Q: A phenylalanine on one of the target's strands sits at the heart of this site. The target is the autoproteolytic subunit of bacterial translesion error-prone DNA polymerase V, and the design is a 72-residue minibinder.

Target sequence: MYYKASFSTKCYIPLVLSPVCAGFPSPATDYIDKKIDLNEYIVKHPEATFYVKCQGDSMLGAGIHPGDILVVDRSLIAANGNIVVAVVNGEFTVKKLIMRGKNIFLAAENQNYSDLLITECMEFEIWGVVTTVIHSV

Starting binder: SPPLRRFRIEVPPEDVAAFRADVLRRFPGVSLSAAQPGSDTVDIAVENGADELRRAYPGLRELAPGELLDVN

The two are predicted to dock like this:
């Protein structure tokens, strides 16, 4: 048995759209029943997408809390300002990627944590880009 | 590409640091959950060499499809 997203099962559930997004209600927009499969809606590259559970609190300022599920796309090329799952010296971490010139920093979104400058003596890999945070209430 | 294999192991708290160092030395291609104070579990992710890893550490349990890796 291997672990990856399945394309053979679809579950379309109504997405109710607000008619007041433009400030003027419309009868047609009040009743548009757009159906989405949440896997299709969120997961753009199923073969390269993984779910992980956030354990730390270093990203609270980005709305990522302990216990949240992170949707991580490993096919994306990370850009400056992306939230990434990185591996630093063999350990997973979730941080904001900051690229300034040739320097790479992994920044927390929590004032209780320091930014990490990635040096040439560190093992460093961007494992994937966090595209969605799933927070249960 | 090889599938990501994911494992969890319980390690006595006094041995966690030595265990983590030994895994990273012997299997440089693995990724570990970050060390957490008071935690006696270690999550390990690997794409290649999972069988060798499991033989080296018989206490590893492979995560079920609905179980998630912890990241820090």
């Amino acid at each position: 048995m291997y672990y990856k997203a399945s394309f053979s099962t679809k579950c379309y559930i109504p997405l109710v759209l607000s008619p007041v997004c433009a400030g003027f209600p419309s009868p047609a927009t009040d009743y548009i029943d757009k159906k989405i499969d949440l896997n299709e809606y969120i997961v753009k590259h199923p073969e390269a997408t993984f779910y992980v559970k956030c354990q730390g609190d270093s990203m609270l300022g980005a709305g990522i809390h302990p216990g949240d599920i992170l949707v991580v796309d490993r096919s994306l090329i990370a850009a400056n300002g992306n939230i990434v799952v990185a591996v630093v010296n063999g350990e997973f971490t979730v941080k904001k990627l900051i690229m300034r010139g040739k320097n790479i920093f992994l920044a927390a979104e929590n004032q209780n944590y320091s930014d990490l400058l990635i040096t040439e003596c560190m093992e460093f890999e961007i494992w994937g880009v966090v595209t969605t945070v799933i927070h249960s209430v | 590409s090889p599938p990501l294999r994911r494992f969890r192991i319980e390690v006595p708290p006094e041995d966690v640091a030595a265990f983590r160092a030994d895994v990273l030395r012997r299997f440089p291609g693995v990724s570990l959950s970050a060390a957490q104070p008071g935690s006696d579990t270690v999550d390990i992710a690997v794409e290649n060499g999972a069988d060798e890893l499991r033989r080296a550490y018989p206490g590893l349990r492979e995560l079920a499809p609905g179980e998630l890796l912890d990241v820090n």

How far can its structures and outcomes be trusted?

A: All are computed, so they are plausible but untested by measurement. Each step is compared with the template, the best design so far.

Q: What are R to Y at position 20 and L to Q at position 69 together likely to do to binding?

A: Likely diminish it greatly. The binder's helical R20 forms a salt bridge with target E91, while its loop residue L69 rests on target F92, that central phenylalanine, and hydrogen-bonds backbone to backbone with target K53. The variant cannot be placed reliably. Losing the charge, the hydrophobic contact or both could be responsible.

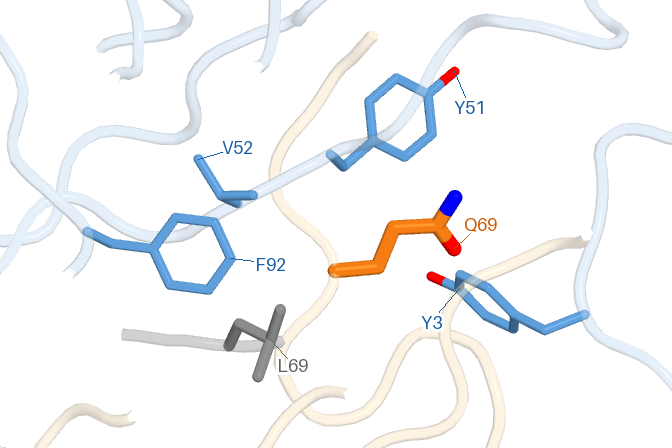
L to Q at binder position 69, overlaid on the template's pose near target Y3, Y51, V52 and F92, with the old side chain gray, the new one orange and target residues blue. These views use one predicted model apiece and draw its polar contacts as dashes; some don't hold up in repeat predictions, and the text doesn't count them.

Q: Is L to W at position 4 a gain-of-affinity substitution?

A: No, predicted affinity falls. L4, in a binder loop, nestles against target F50 and W127. With tryptophan no dependable pose emerges, perhaps because it is too bulky beside those rings.

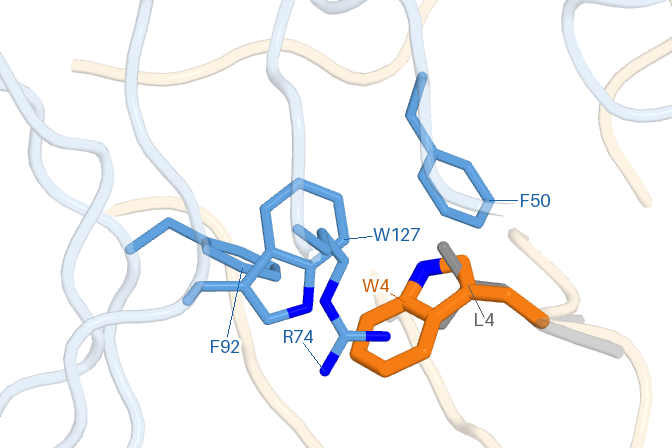
L to W at binder position 4, with target F50, R74, F92 and W127.

Q: Does L to H at position 32 make this a weaker binder?

A: Yes, it is predicted to be weaker. L32 lies in the binder's second strand and pairs its backbone with target G90 and F92. Histidine leaves the placement uncertain. It could make the same backbone bonds, so its polar ring may be unsettling the strand.

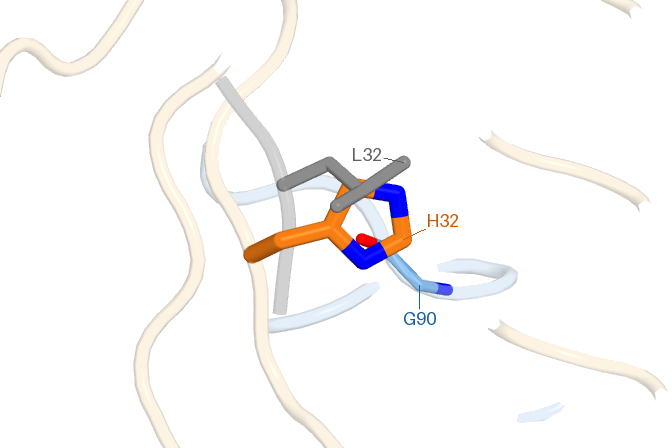
L to H at binder position 32, with target G90.

Q: Are L to T at position 32 and D to Y at position 70 likely to strengthen binding?

A: No, the pair is probably neutral. Threonine, which suits strands, keeps the pairing with target G90 and F92. In the binder's tail, D70 touches target Q55, and tyrosine reaches target K53 as well. Binder R20 also presses against target E91. The extra contact brings no clear benefit, so the template stays.

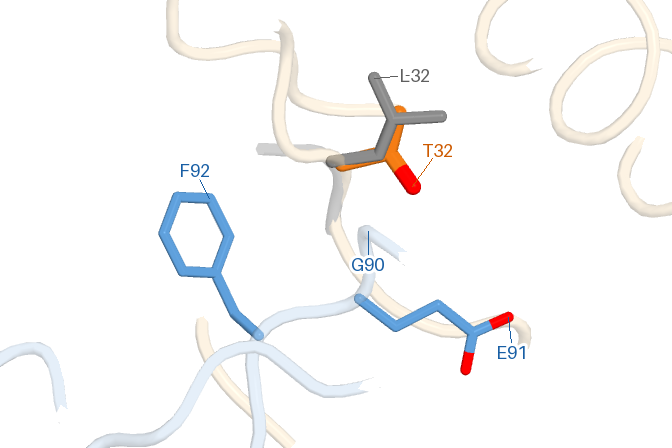
L to T at binder position 32, with target G90, E91 and F92.

Q: What's R to M at position 6 likely to do to binding?

A: Likely enhance it, and this becomes the template. Neither residue, in the binder's first strand, holds a steady contact with the target here. Binder L69 does gain a contact with target V52, so the effect may be indirect, but the contacts offer no firm explanation.

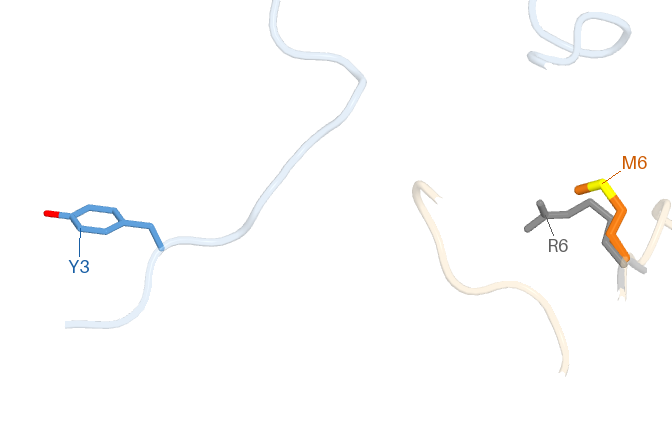
R to M at binder position 6, with target Y3.

Q: Is A to L at position 34 a gain-of-affinity substitution?

A: No, modelled affinity drops. The binder's loop residue A34 only grazes target E91 and F92. Leucine leans on E91, and binder V71 picks up target V85. These added contacts leave the decline unexplained.

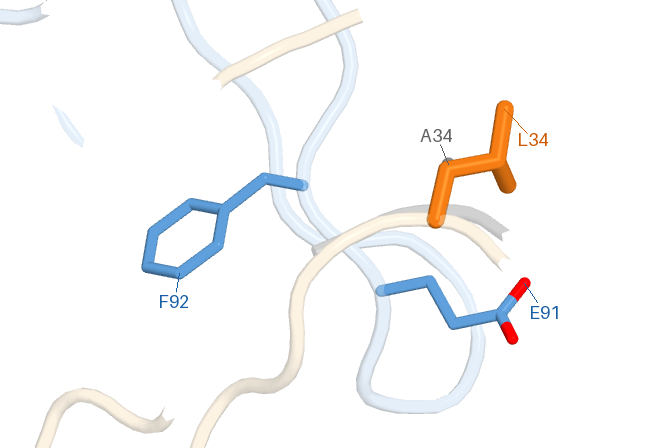
A to L at binder position 34, with target E91 and F92.

Q: Does L to R at position 68 weaken binding?

A: Yes, severely, according to the prediction. L68 in the binder's tail fits against target Y51, V52, K53 and I69. Arginine yields no trustworthy pose, presumably because it brings a positive charge to a largely hydrophobic patch beside a lysine.

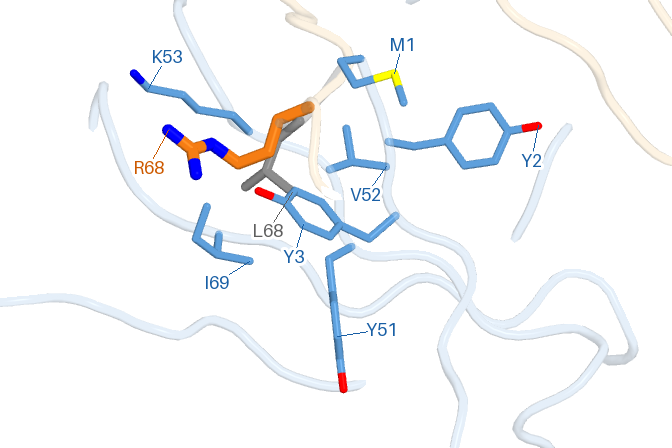
L to R at binder position 68, with target M1, Y2, Y3, Y51, V52, K53 and I69.

Q: Are L to W at position 4 and V to M at position 71 likely to strengthen binding?

A: No, they probably weaken it greatly. Binder V71 tucks against target V52, F92 and V94, and bonds to the backbone of target K53 and Q55. Changing it along with L4 leaves no convincing complex. Methionine may be too long, but W4 was already unfavorable alone, so its share is unclear.

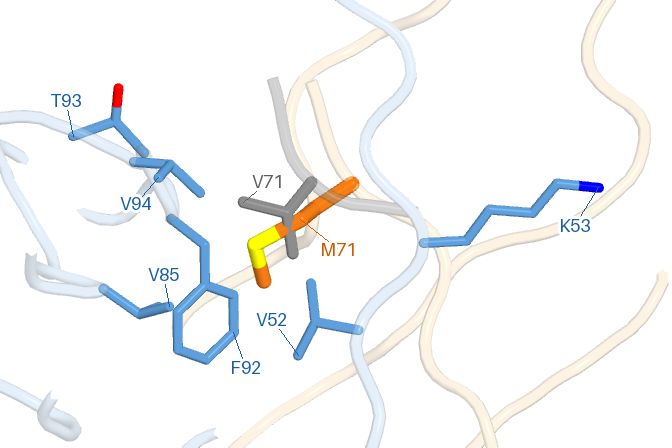
V to M at binder position 71, with target V52, K53, V85, F92, T93 and V94.

Q: What's L to T at position 4 likely to do to binding?

A: Likely diminish it sharply, and the pose is again uncertain. Threonine is smaller and more polar than leucine, and may cover target F50 and W127 poorly. Together with the tryptophan result, this suggests a need for a medium-sized hydrophobic side chain.

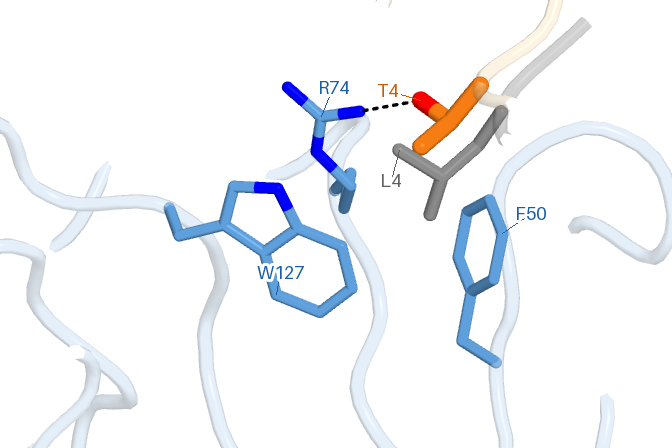
L to T at binder position 4, with target F50, R74 and W127.

Q: On the M6 template, is L to H at position 32 a gain-of-affinity substitution?

A: No, computed affinity falls steeply. The pairing with target G90 and F92 again gives way to an unreliable pose. Since a design with threonine was tolerated, histidine's shape may matter more than its polarity.

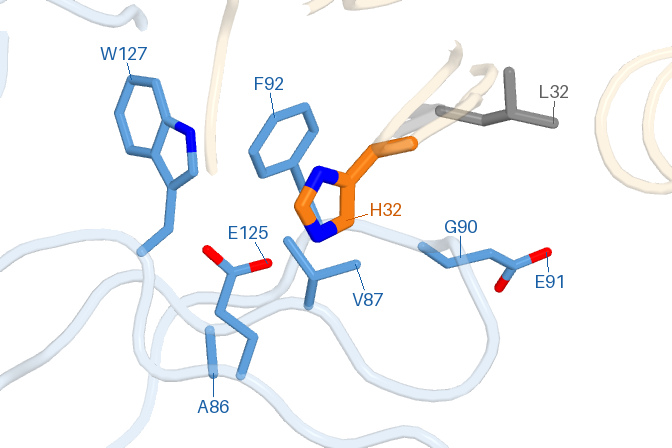
L to H at binder position 32, overlaid on the template's pose near target A86, V87, G90, E91, F92, E125 and W127.

Q: Does R to P at position 20 make this a weaker binder?

A: Yes, it is expected to be far weaker, with no settled pose. Proline cannot form the salt bridge with target E91, and it also tends to break helices. Either could explain the loss.

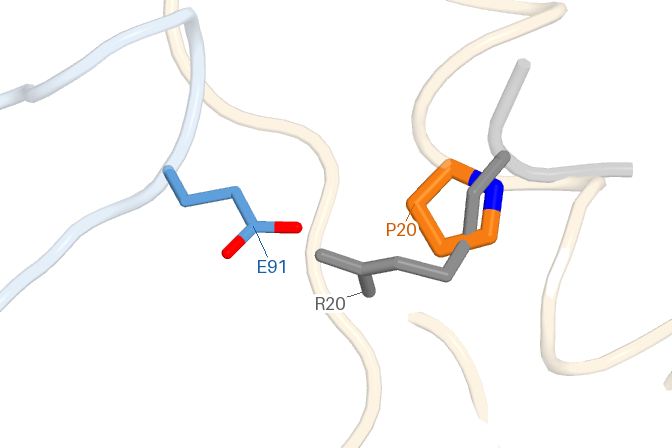
R to P at binder position 20, overlaid on the template's pose near target E91.

Q: Are L to I at position 32 and L to I at position 69 likely to strengthen binding?

A: No, they probably weaken it. Binder I32 keeps the strand pairing and adds contact with target E91. Binder I69, like leucine, touches target V52 and F92 and bonds to target K53. Branching nearer the backbone may fit less well at either position, though the contacts show no defect.

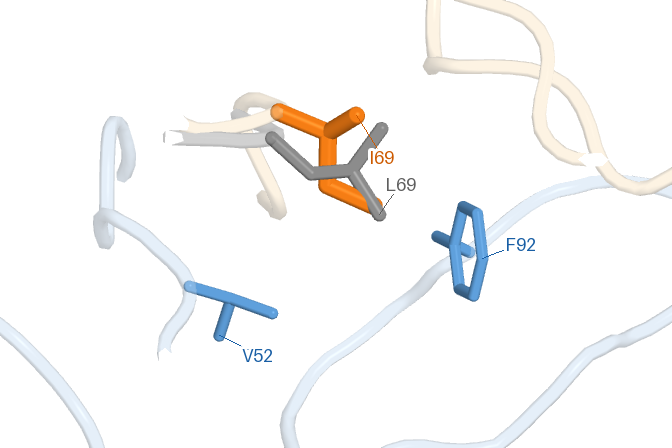
L to I at binder position 69, with target V52 and F92.

Q: What's N to Y at position 72 likely to do to binding?

A: Likely enhance it, so Y72 joins the template. The binder's last residue keeps the hydrogen bonds from its backbone to target T93 and V94, and the new ring lies against target Q55. Around target F92, binder A45 loses contact, S33 gains it, and A34 adds a backbone hydrogen bond. The ring and the extended strand pairing may both help.

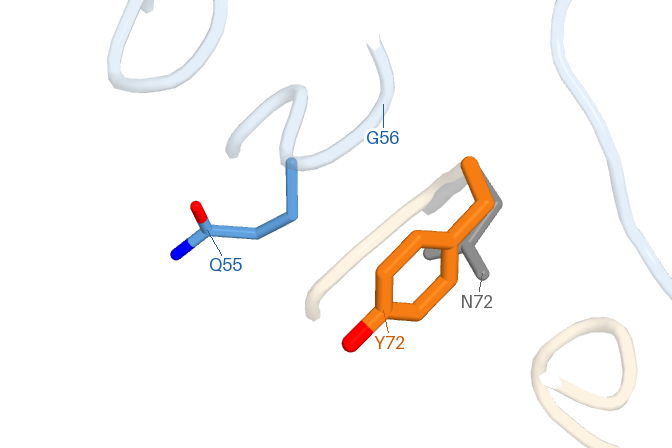
N to Y at binder position 72, with target Q55 and G56.

Q: Is Y to H at position 72 a gain-of-affinity substitution?

A: No, predicted affinity declines. Histidine still touches target Q55 and keeps the bonds to target T93 and V94, but binder A34 loses its bond to target F92. The smaller ring may support this arrangement less well.

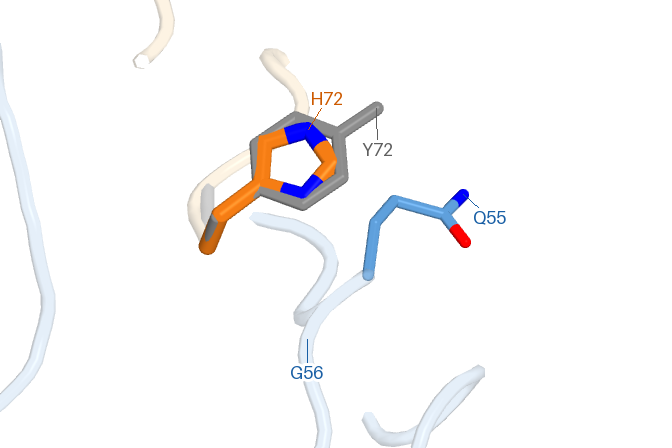
Y to H at binder position 72, with target Q55 and G56.

Q: Does D to E at position 43 weaken binding?

A: Yes, in the prediction it does. D43, in the binder's third strand, just brushes target F92, and glutamate makes no lasting contact. Binder A45 regains F92, but S33 and A34 lose their hold on it, and binder L24 leaves target G90. The longer side chain may shift how the binder sits.

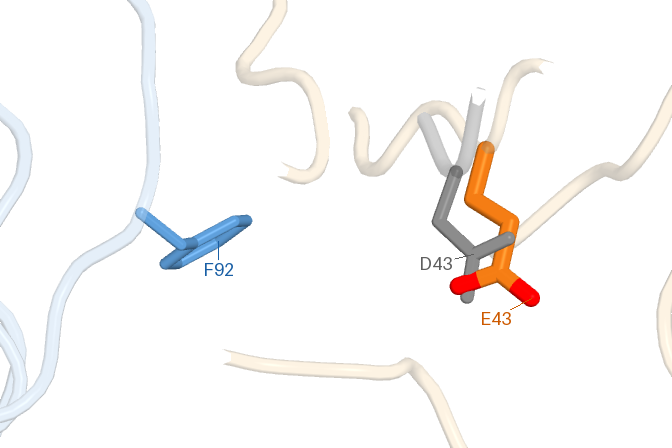
D to E at binder position 43, with target F92.

Q: Are S to N at position 33 and A to L at position 34 likely to strengthen binding?

A: Yes, likely, and both enter the template. Binder N33 touches target F92 as serine did. L34 keeps the backbone bond to F92 and adds packing against target E91 and T93, while binder S31 lets go of target V87. L34 alone was unfavorable earlier, so its value may depend on N33, on Y72 or on both.

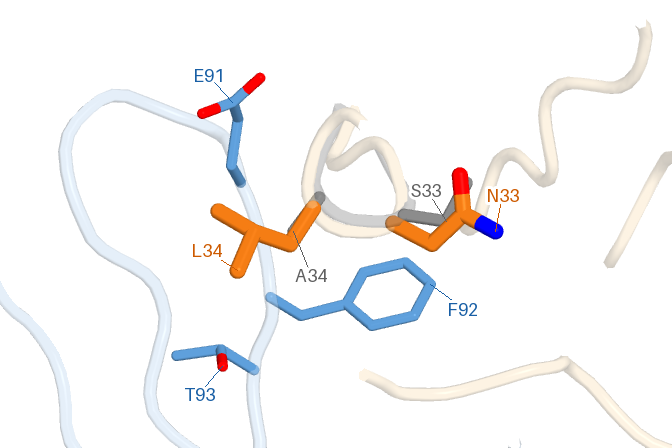
S to N at binder position 33 and A to L at position 34, with target E91, F92 and T93.

Q: What's L to W at position 63 likely to do to binding?

A: Likely nothing, so the template stands. The binder's loop residue L63 has no stable target contact, whereas tryptophan reaches target Y3. The backbone of binder L4 bonds to Y3 too, and binder S31 and A45 regain target V87 and F92 respectively. However, binder L24 loses target G90, N33 loses F92, and L34 loses its backbone bond to F92. Gains and losses may cancel.

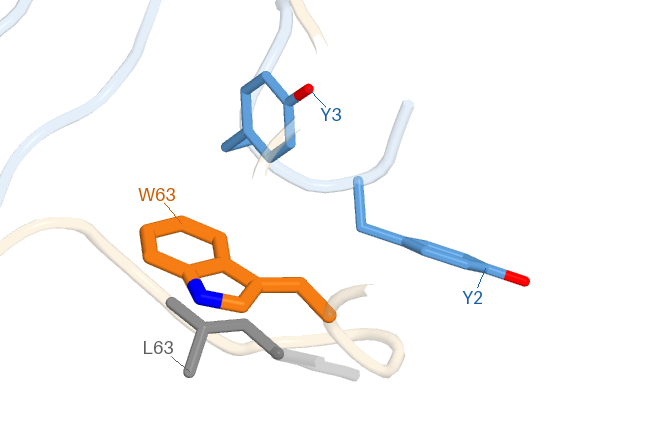
L to W at binder position 63, with target Y2 and Y3.

Q: Which design comes out best overall?

A: The one carrying M6, N33, L34 and Y72. It is predicted to bind far better than the start, with a confidently modelled interface in which binder M6 also touches target Y3.

Final binder: SPPLRMFRIEVPPEDVAAFRADVLRRFPGVSLNLAQPGSDTVDIAVENGADELRRAYPGLRELAPGELLDVY

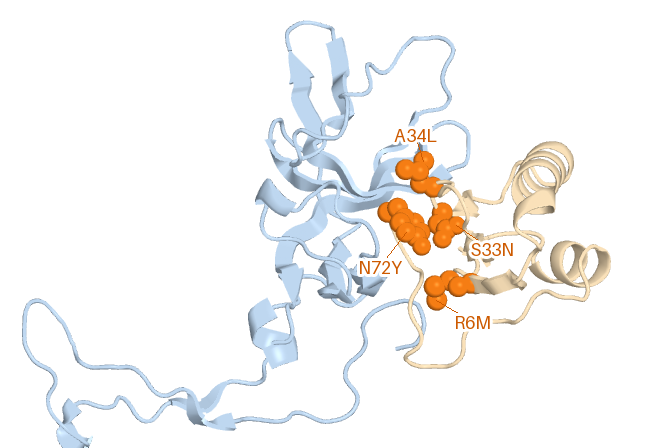
The whole final complex, with the target pale blue, the binder pale orange and side chains that differ from the start as orange spheres.

Q: What does this target want from a binder?

A: The predictions favor backbone pairing by binder positions 32 and 34 with target G90 and F92, and by the binder's tail with target K53, Q55 and V94. Around these bonds they favor compact hydrophobic side chains: L4 against target F50 and W127, L68 against target Y51 and I69, and L69 and V71 against target F92. Binder R20 supplies a positive charge for target E91, and binder E47, never varied, a negative one for target R74. Tyrosine is preferred at binder position 72, beside target Q55 and G56, as are methionine at 6 and, on that background, N33 with L34.

They disfavor tryptophan or threonine at binder position 4, proline at 20, histidine at 32 or 72, glutamate at 43 and arginine at 68. Extra contact alone, as with W63, does not ensure a predicted gain.